The surface to be covered on this DUF779 domain-containing protein from Zoogloea is mostly loops, with a few hydrophobic strand residues and a short stretch of helix. A 79-residue minibinder lays its first and third helices across it. Every structure and outcome here is a computer model's prediction, with nothing measured at the bench.

The target sequence: MTARIVATEAACRFIDELAAEFGPLMFLLSGGCCDGSVPNCYKVGEVQPGPTMVLLGDVAGAPFYLGHQEFSYYGSSQLTLDVEPGKGGDFSLDCGKGKAFVTRSRLFNENELSTLPPIPGH

The starting binder: GLMDLYRRFREIVRNLIAQVKDPELRREMRKKVREFRKEFKRGAKEDTEEIVKEWRKKMRKLIAKFIMLLDEDRARQAQ

Structure prediction before any mutation:
């Protein structure tokens, strides 16, 4: 089954590091609050996913949500959660750690599109 | 610093509010920002690492609430 969201090993290690400090984590990529290309990391329970948000999948045990508008743009693309040197989002848990989450995207090919997990209402 | 953080926070919540279509909800959200601003002015006296972390957490929580409110507003409008 083709995953809509994947994470690099560096991202998985950073998730584990943050989870050890803060407990269970979640991600939200939404232009409504922030730059729509930069994911924000929260503690589970800090953000309740809204009724139009899409759960793309889990990365290193953390659910990754995409905003409604972002899903209309990225729905045919695989997202990769990665880490680069950086400050992190001011209101994201990766802030001030010397490295920051980023998302990259690529379009799915025909075979991948045919095996995607369904998203309710989309 | 703390004032730079507040400026970024204000920018984010203003943008979230501007996207809400229900005028009553927008007014309620603006009221919460005004209340938060009063608390911030009263409580944000120092720019120490611990104080900045505390206010960042408070700002993050209000942003999270507004994200939820915007998405609920969108659900009502879209369907």
């Amino acid at each position: 089954m083709t995953a809509r969201i994947v994470a690099t090993e560096a991202a998985c290690r950073f998730i584990d590091e943050l989870a050890a400090e803060f407990g269970p984590l979640m991600f939200l990529l939404s232009g409504g609050c922030c730059d729509g290309s930069v994911p924000n990391c929260y503690k589970v329970g800090e953000v309740q996913p809204g009724p139009t948000m899409v759960l793309l999948g889990d990365v290193a045990g953390a659910p990754f949500y995409l905003g409604h508008q972002e899903f209309s743009y990225y729905g045919s693309s695989q997202l990769t959660l990665d880490v680069e040197p950086g400050k992190g989002g001011d209101f994201s848990l990766d802030c001030g750690k010397g490295k920051a989450f980023v998302t990259r995207s690529r379009l799915f090919n025909e075979n991948e599109l045919s095996t995607l997990p369904p998203i309710p209402g989309h | 610093g703390l004032m730079d953080l507040y400026r970024r926070f204000r920018e984010i919540v203003r943008n979230l509010i501007a996207q809400v279509k229900d005028p009553e909800l927008r007014r309620e959200m603006r009221k919460k920002v005004r209340e938060f601003r009063k608390e911030f002015k009263r409580g944000a006296k120092e720019d120490t690492e611990e104080i900045v972390k505390e206010w960042r957490k408070k700002m993050r929580k209000l942003i999270a609430k507004f994200i939820m409110l915007l998405d609920e507003d969108r659900a009502r409008q879209a369907q």

Binder residues L5, F9, I12, M59 and I63 gather around target F91, while binder arginines pair with target D90 and E46. Each step alters the working design, the best binder so far. Residues belong to the binder unless marked as the target's.

Q: We begin with K to I at position 61, in the third helix, where lysine has no lasting contact with the target. How would you characterise the impact on the modelled bound state?

A: It is predicted to be greatly stabilised, and I61 is kept. Isoleucine rests against target E46, and neighbours gain contacts with target Y42, P49 and L93, though a few near target P51 lapse. A compact hydrophobic side chain may seat this helix better than lysine does.

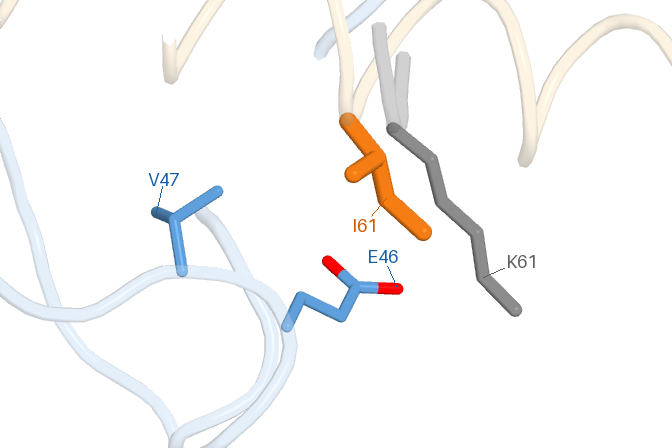
K to I at position 61 beside target E46 and V47, with the old side chain gray, the new one orange and target residues blue. Here and below, any dashes link polar atoms that lie close in one sampled model; the text follows the consensus of the predictions, so the two can differ.

Q: Next come R to M at position 74 and A to K at position 78, near the binder's end. R74 hydrogen-bonds to target Q69, and A78 grazes target H68. Is predicted affinity enhanced over the working design?

A: No, sharply diminished, with no reliable bound arrangement. Losing the polar partner of target Q69 may matter, but the two changes cannot be separated.

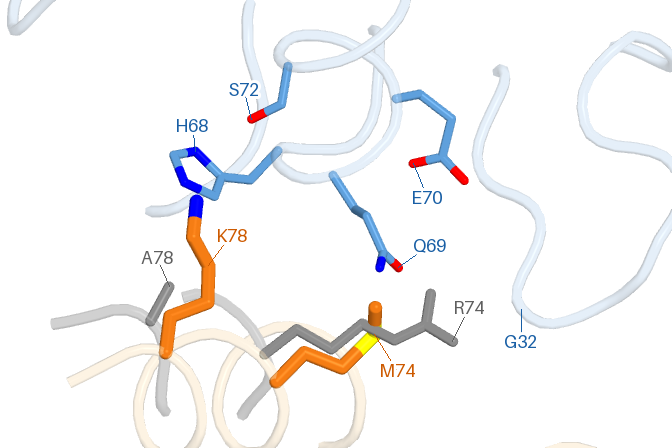
R to M at position 74 and A to K at position 78, near target H68 and Q69.

Q: Take A to F at position 64, where alanine meets target Y42 and V47 from the third helix. Would this variant be expected to bind better or worse?

A: Far worse, and the model cannot place it with confidence. Perhaps the ring lacks room among its present neighbours.

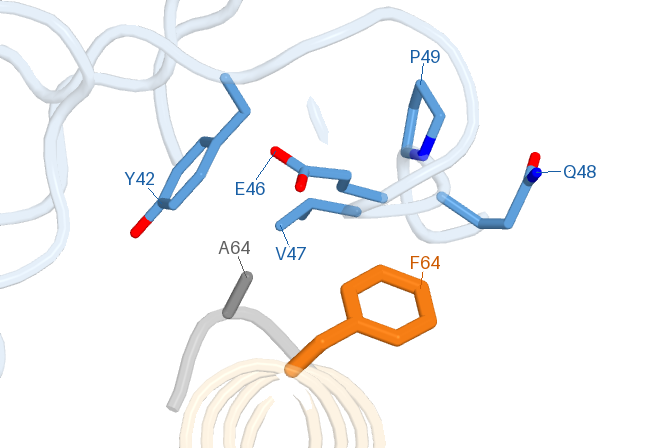
A to F at position 64, near target Y42, V47 and P49.

Q: Consider L to I at position 16 with A to S at position 78. L16, in the first helix, touches target G32 and C33, while A78 skims target H68. Is the pair predicted to be affinity-enhancing, affinity-reducing or neutral?

A: Neutral, so neither is kept. I16 holds only target C33, S78 hydrogen-bonds to target H68, and L70 picks up target G32. These small exchanges seem to matter little.

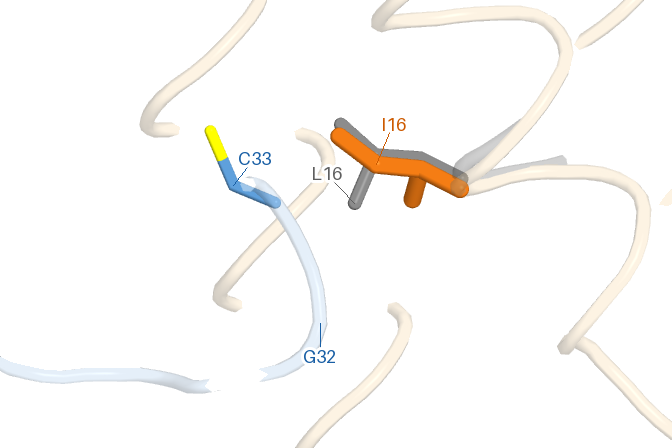
L to I at position 16, beside target G32 and C33.

Q: Now try R to Q at position 60 with D to Y at position 71, both in the third helix. R60 forms a salt bridge with target E46 and lies against target Y42, F91 and L93. D71 hydrogen-bonds to target T52 and the backbone of target H68. Where does the prediction land relative to the working design?

A: Far below it, without a trustworthy bound structure. The missing arginine charge, the bulky tyrosine or both could be responsible.

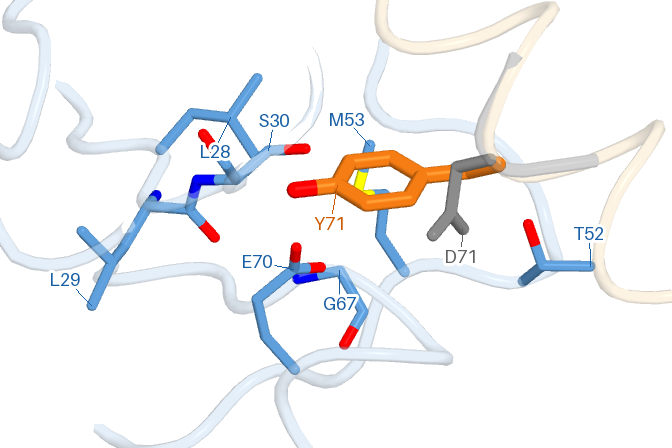
D to Y at position 71, laid onto the earlier design's pose, near target T52, M53 and G67.

Q: Here is L to I at position 16 alone, replacing the leucine against target G32 and C33. Is the variant predicted to bind less or more avidly?

A: About equally avidly, and leucine stays. Isoleucine touches only target C33, suggesting that this position's contact with target G32 is dispensable.

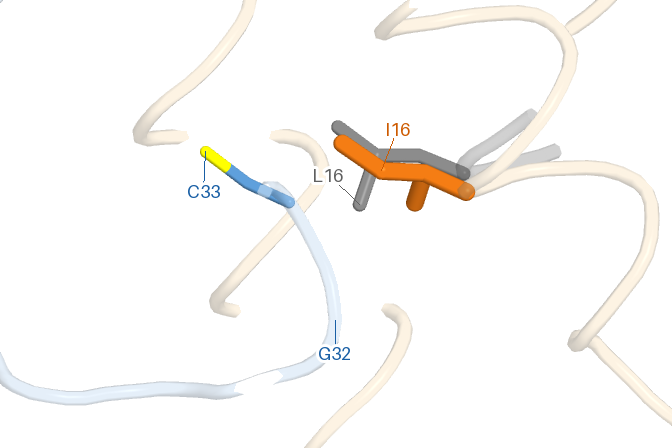
L to I at position 16, with target G32 and C33.

Q: Consider D to V at position 71. Besides making hydrogen bonds, the aspartate touches target M53, G67 and H68 and sits near the like charge of target E70. What is the impact on the modelled bound state?

A: Its predicted stability is essentially unaltered, and D71 remains. Valine leans on target M53, L70 reaches target G32, and E72 bonds to the backbone of target T52. These contacts and reduced repulsion may offset the lost bonds.

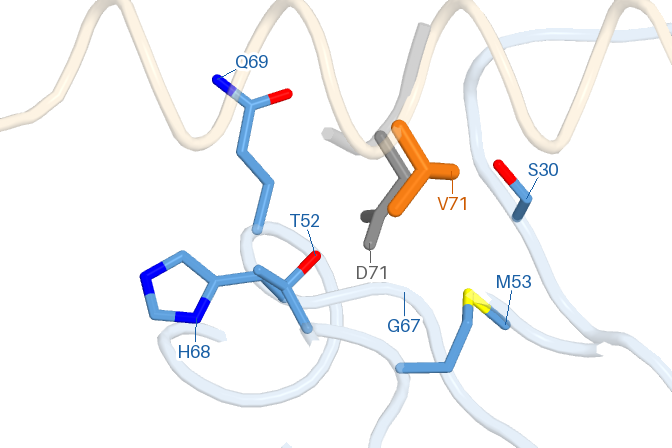
D to V at position 71, near target T52, M53 and H68.

Q: This step pairs F to L at position 9 with D to Y at position 71. F9 presses on target F91 from the first helix, and D71 bonds to target T52 and H68. Is predicted affinity enhanced?

A: No, greatly diminished. L9 hardly reaches target F91. Y71 bonds to the backbone of target L29 and G31, but R74 loses its bond to target Q69. Weaker aromatic packing and displacement by tyrosine are both plausible causes.

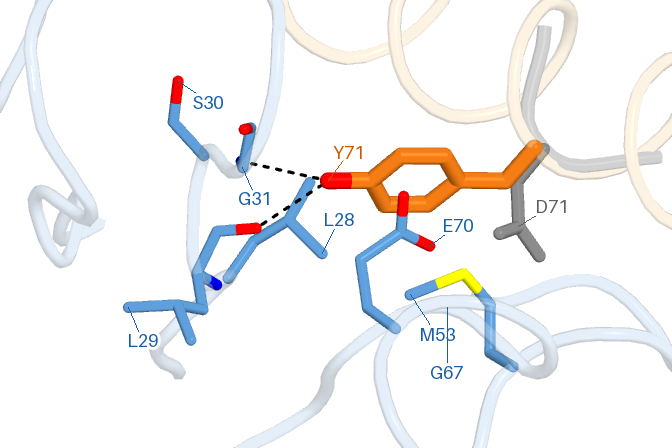
D to Y at position 71, near target L29, G31 and M53.

Q: Suppose we make I to K at position 61 and D to M at position 71, replacing the residues against target E46 and T52 respectively. Would you expect better or worse binding?

A: Much worse, by prediction. K61 only brushes target E46, M71 rests on target T52 and M53, and R56 loses its salt bridge to target D90. K57 also nears the like charge of target K43. Undoing the first step could explain this, though methionine may contribute.

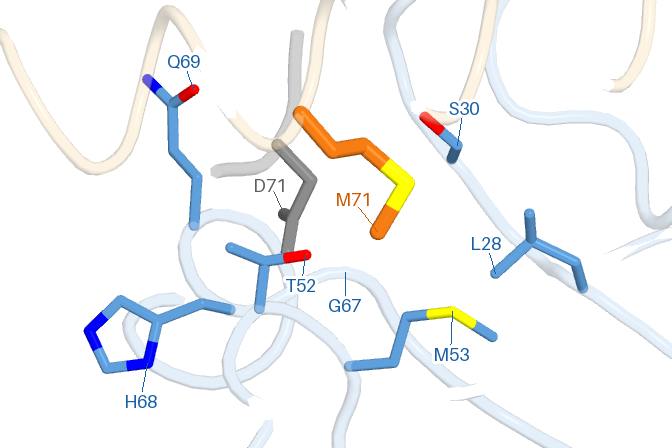
D to M at position 71, near target T52, M53 and H68.

Q: Turn to L to M at position 5, where leucine covers target D90 and F91 from early in the first helix. How would you classify its predicted effect on affinity?

A: Strongly affinity-reducing. No dependable complex emerges to explain why, but this site may prefer leucine's branched shape to a flexible chain.

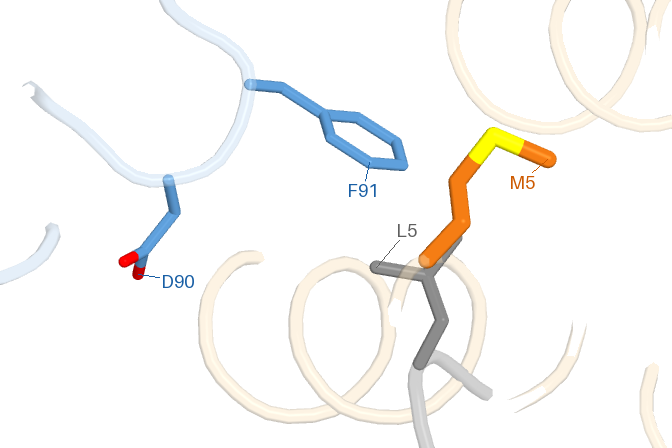
L to M at position 5, beside target D90 and F91.

Q: Now come E to R at position 11 and M to V at position 68. E11, in the first helix, has no regular target partner, while M68, in the third, spans target V47, Q48, P49 and M53. Where does this variant land?

A: Above the working design in predicted binding, and both changes carry forward. V68 retains target P49 and M53, and R11 still has no regular partner. The contacts do not explain the gain, which could come from either change.

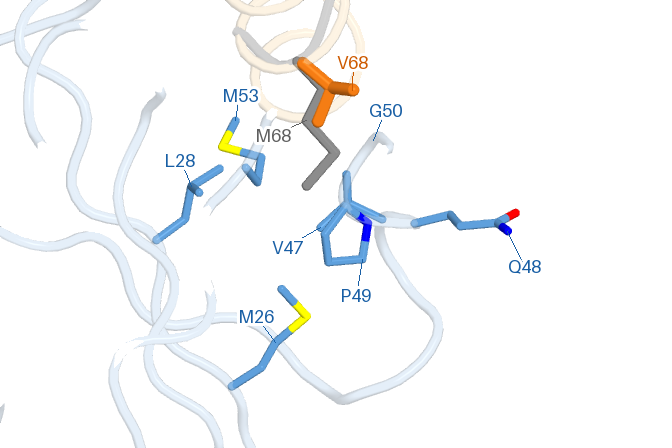
M to V at position 68, near target V47, P49 and M53.

Q: Take I to V at position 61 with R to K at position 74. I61 touches target E46, and R74 both touches and hydrogen-bonds to target Q69. Can you tell me whether the variant is expected to bind less or more avidly?

A: About as avidly in the prediction, so neither is adopted. V61 still meets target E46 and K74 still bonds to target Q69, apparently preserving the chemistry that counts.

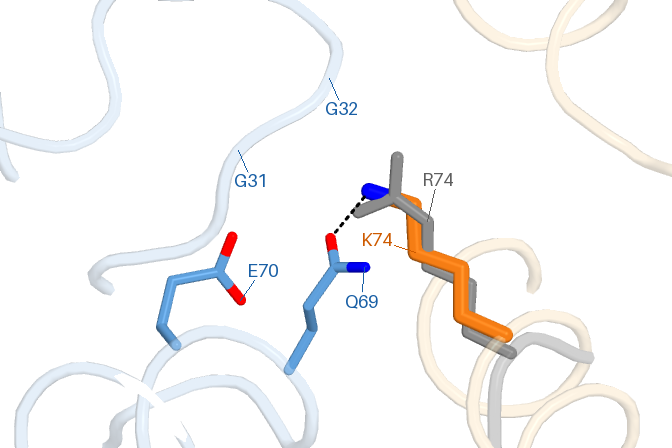
R to K at position 74, near target Q69 and E70.

Q: Next are M to V at position 59 and R to Y at position 60. Both old residues flank target F91, and R60 pairs with target E46. What happens to the modelled bound state?

A: It is predicted to be severely destabilised. Both new residues reach target F91, but Y60 offers target E46 a hydrogen bond in place of a salt bridge. F9 loses target F91, and the salt bridge from R56 to target D90 breaks, suggesting that the whole cluster is disturbed.

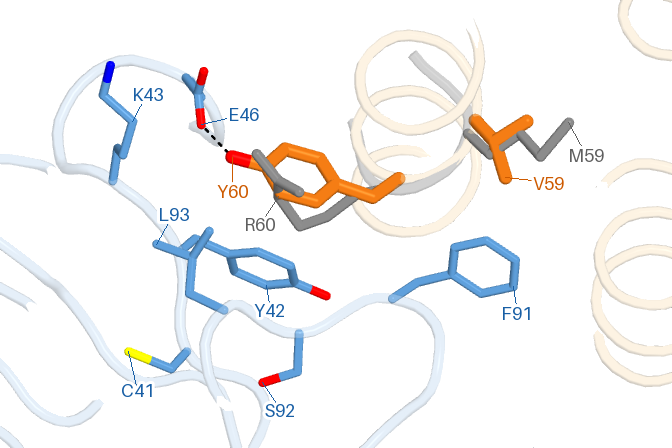
R to Y at position 60 and M to V at position 59, near target Y42, E46 and F91.

Q: Consider R to T at position 56 with R to P at position 60. These third-helix arginines form salt bridges with target D90 and E46 respectively. Does the variant show enhanced predicted affinity?

A: No, much diminished. T56 makes no lasting contact, and P60 touches only target F91. Losing both bridges probably hurts, and proline may also distort the helix.

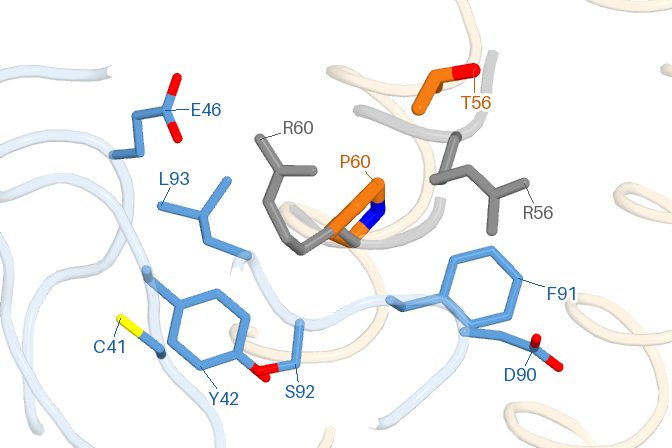
R to P at position 60 and R to T at position 56, near target E46, D90 and F91.

Q: Now A to F at position 64 comes with I to L at position 67. A64 touches target Y42 and V47, and I67, a turn along, touches target L28 and C33. Would predicted binding be better or worse?

A: Better, and both join the working design. F64 spreads across target M26, L28, Y42, V47, Q48 and P49, while L67 adds target G32. Phenylalanine fared badly on its own earlier, so its fit seems to depend on its surroundings. L67, the smaller V68 or both may make room.

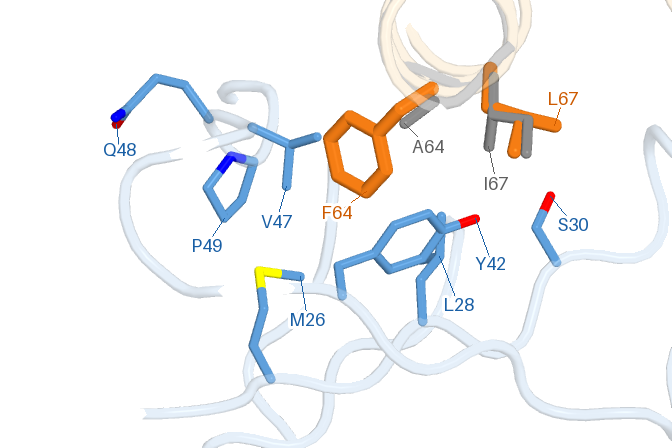
A to F at position 64 and I to L at position 67, near target M26, L28, Y42 and V47.

Q: Take I to V at position 61 by itself, shortening the side chain against target E46. Is it predicted to be affinity-enhancing, affinity-reducing or neutral?

A: Neutral, and I61 stays. Valine keeps the same contact, so isoleucine's extra carbon appears to add little.

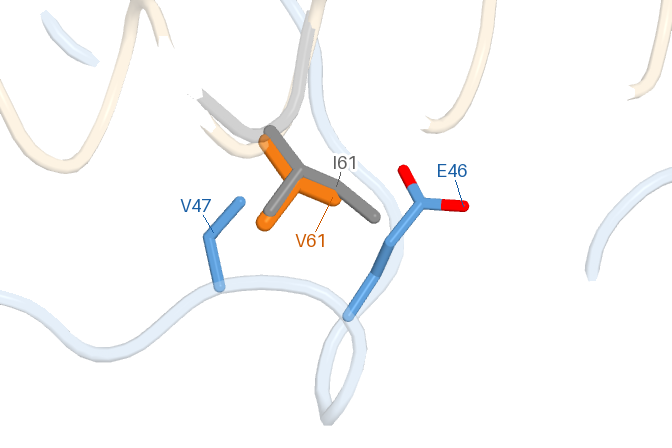
I to V at position 61, beside target E46 and V47.

The best design overall carries R11, I61, F64, L67 and V68. Its interface is confidently modelled, and it is predicted to bind far better than the starting binder.

Its sequence: GLMDLYRRFRRIVRNLIAQVKDPELRREMRKKVREFRKEFKRGAKEDTEEIVKEWRKKMRILIFKFLVLLDEDRARQAQ

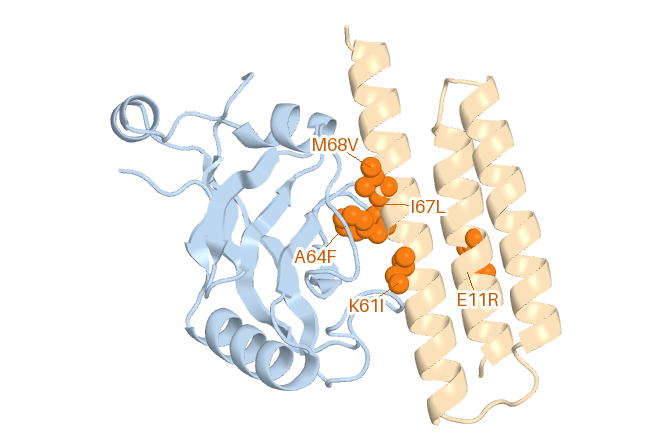
The final complex, with the target pale blue, the binder pale orange and side chains that differ from the start as orange spheres.

So what does this target want? The predictions favor a hydrophobic cradle for target F91, built from L5, F9, I12, M59 and I63, with R8 and R56 meeting target D90 and R60 meeting target E46. They favor isoleucine or valine at position 61, and phenylalanine at 64 over the hydrophobic patch around target L28 and Y42 when L67 and V68 accompany it. They tolerate leucine or isoleucine at 16, aspartate or valine at 71, and arginine or lysine at 74 as a donor to target Q69.

They disfavor methionine at 5, lysine at 61, and phenylalanine at 64 alongside I67 and M68. Every variant that replaces F9, R56 or R60, or introduces Y71 or M74, also fares poorly, though each carries a second change that may share the blame.